# Designing a nanobody against a DUF559 domain-containing protein

Our target is a DUF559 domain-containing protein from a Hyphomonadaceae bacterium.

Target sequence: MRNAKTQKFARSLRNSPTKAETILWKILRNLNIEKVKFRRQHPIPPYITDFAALEIKLIIEVDGATHSTEAELMYDQARTNFLVEKGFEIIRVWNDDIYKNLSGVLEYLASRISELKQTNKQTH

Starting nanobody, numbered sequentially along the chain: EVQLVESGGGLVQAGGSLRLSCAASGSTLSGNYVGWYRQAPGKQRVVVASISSFGAINYSNSVKGRFTISRDNAKNTVYLQMNSLKPEDTAVYYCWLRTQLADSYWGQGTQVTVSS

Computed backbone of the complex, before any changes:
């Protein structure tokens, strides 16, 4: 059943990749940082994530909308809380950063992936 | 708790300047999306300027070249320098913070009135 505020519907339509998501995906595939594999548009029901690295429990979310309605903001907050409760780390990246500072985004992601990979090894 | 407090609004003549400030507490501005929005009487709140998490800056077309957004991470404060003000810029200006965890916070707003 669809949310009356259309946030779930809008997210479902965004399951088709945006330009920013396509740019980031190509690079995540090619970088292969620490041999960590990402899956694009990976379902963690009832939600679909933009990119997920299940091995290190990392989700990368591309945020391109100026979310202006309270319902849309509440939906995003509930979704993020659910994913965090499932043990995922969330990194949110904005479209403008992908377009205008991609190198900064990639440096941050590489650093966090390495840290998460090391932390997972140490906790075992 | 996260709080955003705007200041610097007021009455100014067309062609004048104002500098808005938004001081944040309970969360850092660094690493998050911060923006200025405005709401004119009877209109929807719309984005004016923003700094994304990794430093990308964006302006609405109506303010490009006249407004400058900046951030002072040491003071945990974001600014909006508004130059060449027009009567059409009259609005309540709001600071908005959106965190990596999709939490959103609004300031109380500060009135800017530009007289002709």
């Amino acid at each position: 059943m669809r949310n009356a505020k259309t946030q779930k519907f809008a997210r479902s339509l965004r399951n088709s990749p945006t330009k920013a998501e396509t740019i980031l995906w190509k690079i995540l595939r090619n970088l292969n940082i620490e041999k960590v594999k990402f899956r694009r548009q990976h379902p963690i029901p009832p939600y679909i994530t933009d990119f997920a690295a299940l091995e290190i429990k990392l989700i990368i979310e591309v945020d391109g909308a100026t979310h202006s309605t309270e319902a849309e903001l509440m939906y995003d907050q509930a979704r993020t809380n659910f994913l965090v409760e499932k043990g995922f780390e969330i990194i949110r990246v904005w479209n403008d950063d992908i377009y205008k500072n991609l190198s900064g985004v990639l440096e941050y992601l590489a650093s966090r992936i390495s840290e998460l990979k090391q932390t997972n090894k140490q906790t075992h | 708790e996260v709080q955003l407090v705007e200041s610097g609004g007021g009455l100014v003549q067309a062609g004048g300047s104002l500098r808005l400030s938004c001081a944040a507490s309970g969360s850092t501005l660094s690493g998050n999306y911060v923006g200025w929005y405005r709401q004119a009487p009877g209109k929807q709140r719309v984005v004016v300027a923003s700094i994304s998490s990794f430093g990308a800056i964006n302006y609405s077309n109506s303010v490009k070249g006249r407004f400058t957004i900046s951030r002072d991470n040491a003071k945990n404060t974001v600014y909006l320098q508004m130059n060449s003000l027009k009567p059409e810029d009259t609005a309540v200006y709001y600071c908005w913070l959106r965190t990596q965890l999709a939490d959103s916070y609004w300031g109380q707003g500060t009135q800017v009135t530009v007289s002709s």

Every structure and binding effect we discuss comes from prediction, and none from measurement.

## CDR2 and the CDR3 flank

We begin with S53G in the binder's CDR2, and predicted binding is improved. The serine rests against target W94 and makes a backbone hydrogen bond to target D97. Glycine gives up the packing but keeps the bond. Around it, binder G31 gains a backbone hydrogen bond to W94, binder S52 settles against that same tryptophan, and binder Y33 reaches target A65. Removing the side chain may let the loops sit closer. This variant becomes the parent sequence.

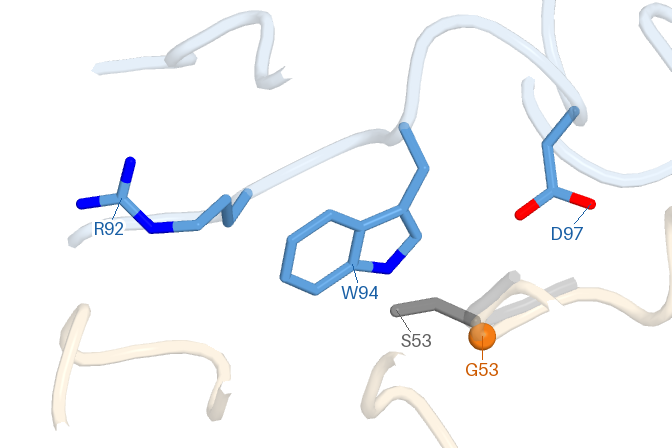
S53G near target R92, W94 and D97, with the old side chain in gray, the new one in orange and target residues in blue. In every panel, a dashed line is a polar contact in that particular model; the text follows the consensus of the predictions, so the two can differ.

With S104T in CDR3, predicted binding is reduced. The serine only grazes L73 on a target helix, whereas threonine presses against it. Binder Y33 and N58 also gain hydrogen bonds to target D96 and K100, respectively, but binder F54 loses touch with target V105. That loss might outweigh the gains, though the contacts don't settle it. We keep the serine.

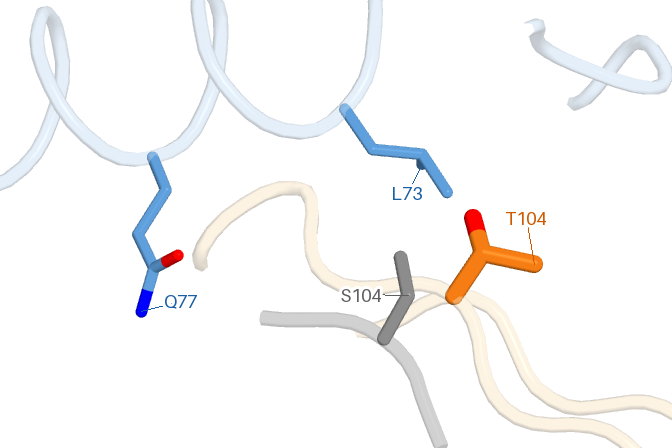
S104T beside target L73 and Q77.

## Side chains along CDR2 and CDR3

F54H, in CDR2, greatly reduces predicted binding. In the parent sequence, this phenylalanine lies against target V93, W94, D97, V105 and Y108, while backbone hydrogen bonds link it to target D97 and N101. With histidine, the binder has no reliable placement on the target. A more polar ring is probably a poor match for this largely hydrophobic patch.

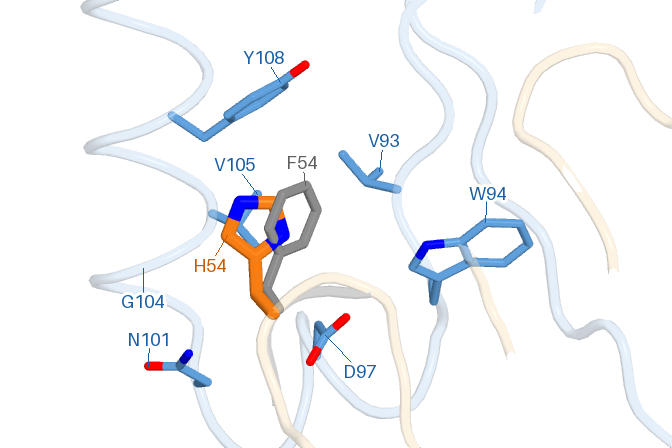
F54H laid onto the parent's pose, among target V93, W94, V105 and Y108.

Now take A102Y in CDR3: predicted binding is sharply reduced. The alanine's methyl group sits against D76 on a target helix, and the tyrosine variant yields no trustworthy complex. A plausible reading is that there is too little room for a ring.

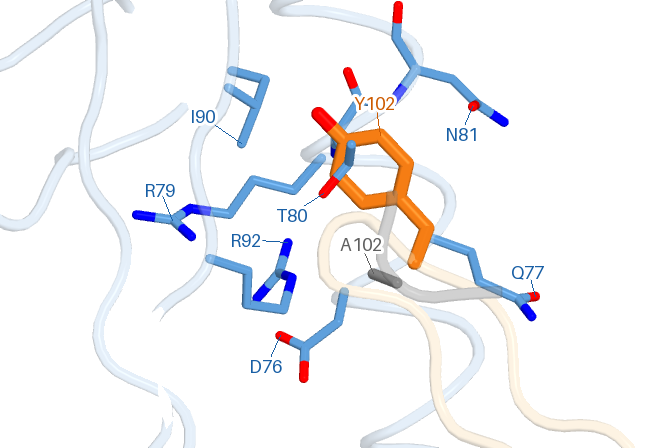
A102Y laid onto the parent's pose, near target D76, Q77, T80 and R92.

Two residues earlier, Q100W leaves predicted binding much reduced. The glutamine lies along R92 on a target strand, with hydrogen bonds involving both the binder's backbone and the target's. Once it is tryptophan, the arrangement of the two proteins becomes uncertain. The bulky ring likely cannot reproduce the slim amide's pairing with the strand.

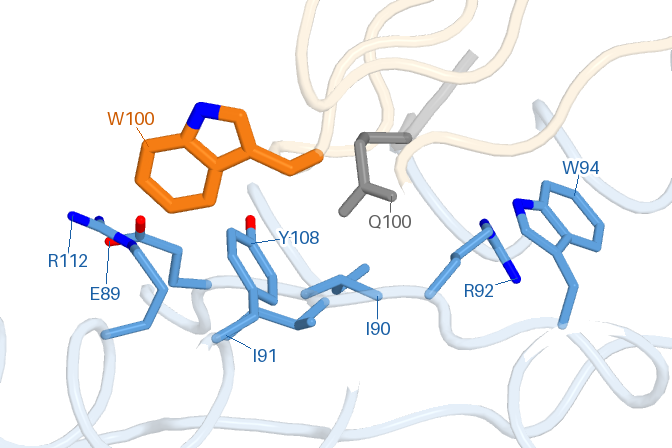
Q100W near target I90, I91, R92 and W94.

Back in CDR2, S52K strongly reduces predicted binding. Serine nestles against target W94, and with lysine no dependable binding mode emerges. Target D96 and D97 are nearby, so a positive charge might look attractive, but the long side chain probably does not fit.

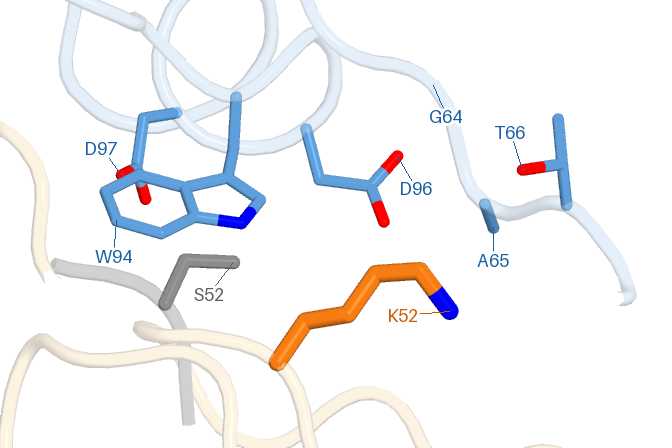
S52K near target A65, W94, D96 and D97.

For F54K, predicted binding is greatly reduced. The ring's contacts with target V93, W94, V105 and Y108 give way to a complex that cannot be modelled with confidence. Burying a charge is costly, and together with histidine, this suggests that the patch wants a nonpolar partner.

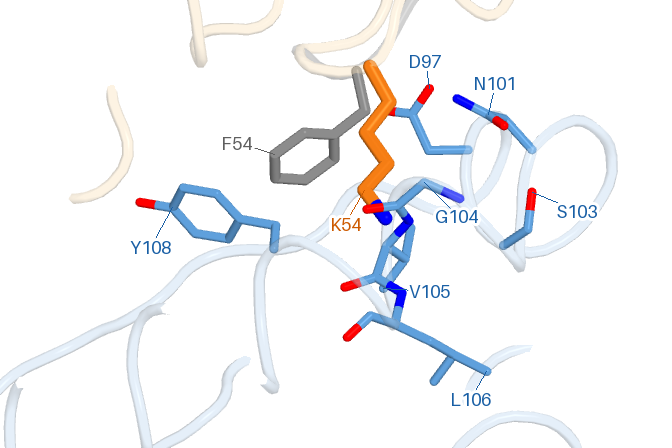
F54K laid onto the parent's pose, near target D97, N101, V105 and Y108.

## CDR2 beside target D96 and K100

A56G removes a single methyl group, and predicted binding is markedly reduced. Alanine touches target D96, D97 and K100. Glycine retains the backbone hydrogen bond to D97 but loses all that packing, and a new bond from binder Y37 to the backbone of target H67 does not compensate. The methyl seems to fill a useful space, and it may also steady the loop.

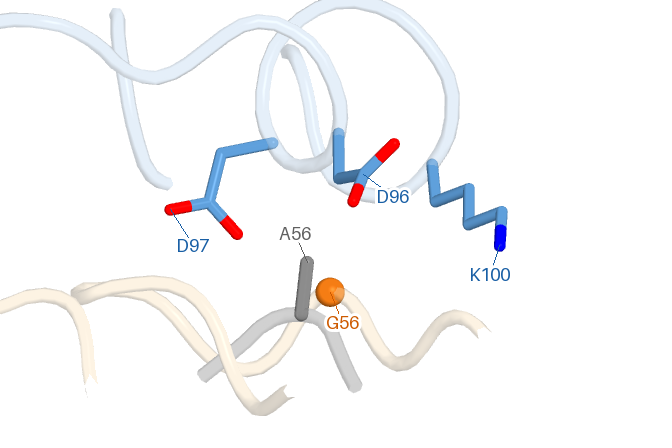
A56G beside target D96, D97 and K100.

N58S leaves predicted binding essentially unchanged. The asparagine is at the edge of contact with target D96 and K100, while serine hydrogen bonds to both. Why no gain? Perhaps these bonds merely replace ones made with water. The parent sequence keeps N58.

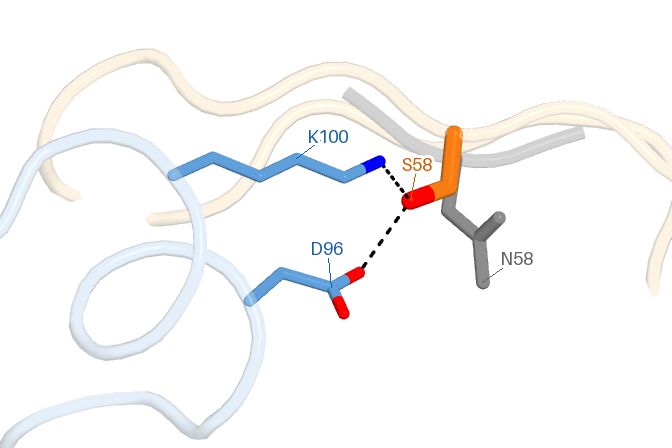
N58S beside target D96 and K100.

## Around target L73 and W94

When we try S104K in CDR3, predicted binding is substantially reduced. Where serine just brushes target L73, lysine leans on it and forms a salt bridge with target E70. However, binder W96 loses contact with target A65, and binder R98 loses its packing against target D63. As with threonine, a larger residue gains locally while contacts elsewhere slip, which suggests that it shifts the binder's seating.

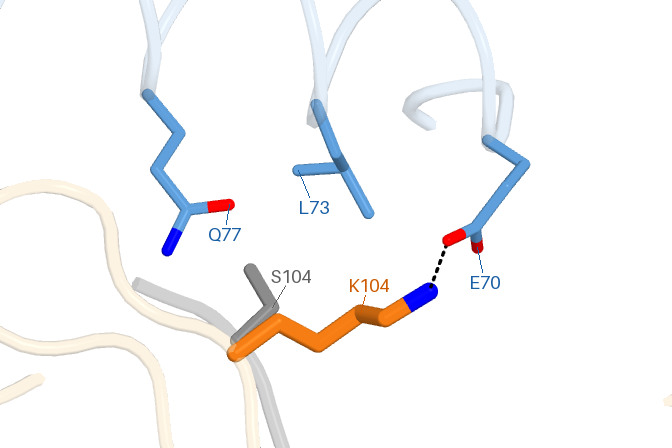
S104K near target E70, L73 and Q77.

Under S52T, in CDR2, predicted binding is severely reduced. Threonine keeps the hydroxyl of the serine that touches target W94, yet this variant finds no convincing position on the target. Since both a long side chain and one extra methyl fare badly, we can infer that space here is very tight.

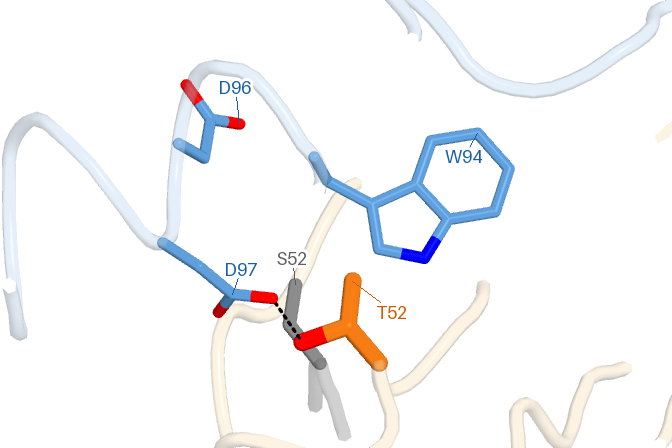
S52T beside target W94, D96 and D97.

## CDR3 near target D63 and A65

Next is R98Y, for which predicted binding is reduced. The arginine forms salt bridges with target D63 and D76 and rests against target W94, although it also sits near the like charge of target R92. Tyrosine hydrogen bonds to both aspartates and contacts target H67, L73 and W94, while binder W96 loses target A65. Neutral hydrogen bonds and extra packing apparently do not make up for the charge pairing, so arginine stays.

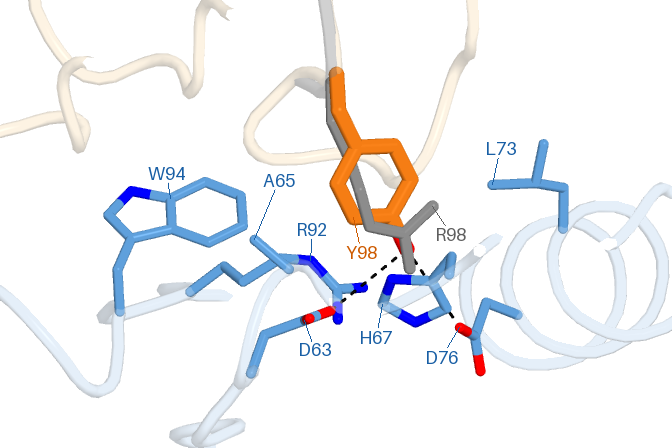
R98Y among target D63, H67, L73, D76, R92 and W94.

Predicted binding is about unchanged by W96F, in the same loop. Tryptophan lies against target A65, which the smaller phenylalanine scarcely reaches. That contact by itself therefore seems to contribute little. The parent sequence retains tryptophan.

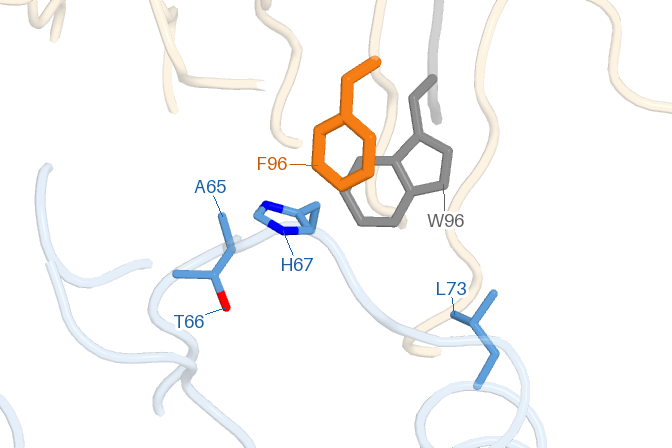
W96F near target A65, T66, H67 and L73.

## Around target Y108 and D76

In CDR1 we make G31L, and predicted binding is improved. Glycine offers only a backbone hydrogen bond to target W94. Leucine preserves it and adds contact with Y108 on a target helix, while binder N58 gains a hydrogen bond to target K100. The likely benefit is that leucine covers more of the hydrophobic surface that binder F54 already uses. The new parent sequence carries both S53G and G31L.

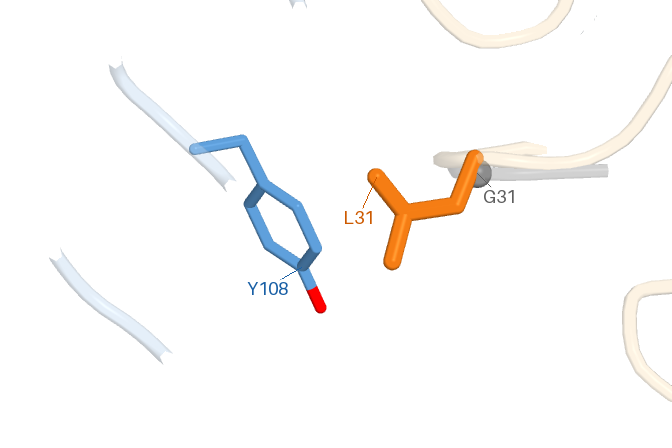
G31L beside target Y108.

On this background, A102L in CDR3 greatly reduces predicted binding. Alanine fits against target D76, but with leucine the predicted complex is unreliable. Tyrosine behaves the same way, so size is the probable common problem.

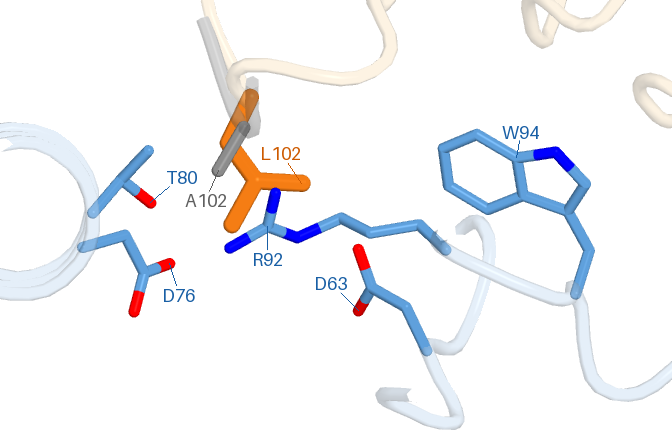
A102L near target D63, D76, T80 and R92.

With F54L in CDR2, predicted binding is roughly unchanged. Leucine keeps the backbone hydrogen bonds to target D97 and N101 and still contacts D97 and V105. It gives up target V93, W94 and Y108, and binder N58 loses its bond to target K100. Set against histidine and lysine, this suggests that hydrophobic character matters more than an aromatic ring. We retain F54.

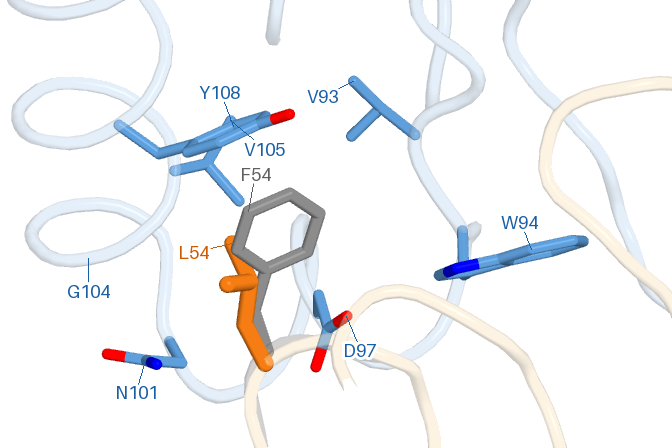
F54L among target V93, W94, D97, V105 and Y108.

## The whole interface

The best design combines S53G and G31L. Its predicted binding is greatly improved over the start, and its interface is modelled with confidence.

Final sequence: EVQLVESGGGLVQAGGSLRLSCAASGSTLSLNYVGWYRQAPGKQRVVVASISGFGAINYSNSVKGRFTISRDNAKNTVYLQMNSLKPEDTAVYYCWLRTQLADSYWGQGTQVTVSS

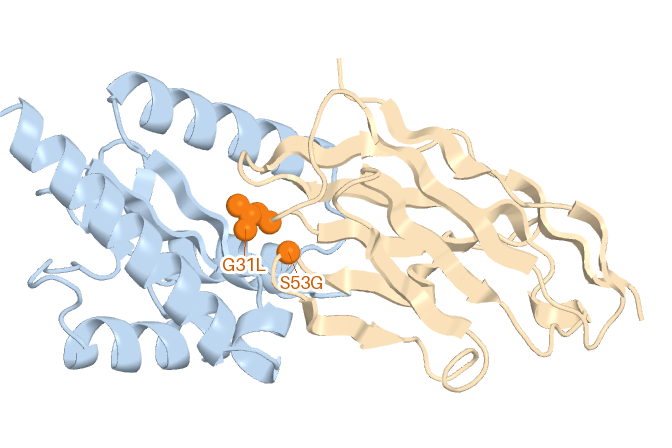
The final complex, with the target in pale blue, the binder in pale orange and the side chains that differ from the start as orange spheres.

So what does this target want? The predictions favor nonpolar cover for the patch around target W94, V105 and Y108, supplied by leucine at binder position 31 and phenylalanine or leucine at 54. They also favor a compact CDR2, with S52, G53 and A56, in a loop that makes backbone hydrogen bonds to target D97, K100 and N101.

In the binder's CDR3, they favor R98 to pair with target D63 and D76, Q100 to hydrogen bond along target R92, and the small residues A102 and S104. Binder positions 58 and 96 each tolerate the one similar residue tried.

The changes to avoid in the binder are extra bulk at 52, 100, 102 or 104, histidine or lysine at 54, loss of the methyl at 56, and trading the charge at 98 for tyrosine. In these predictions, a new contact pays off best when the surrounding fit is preserved.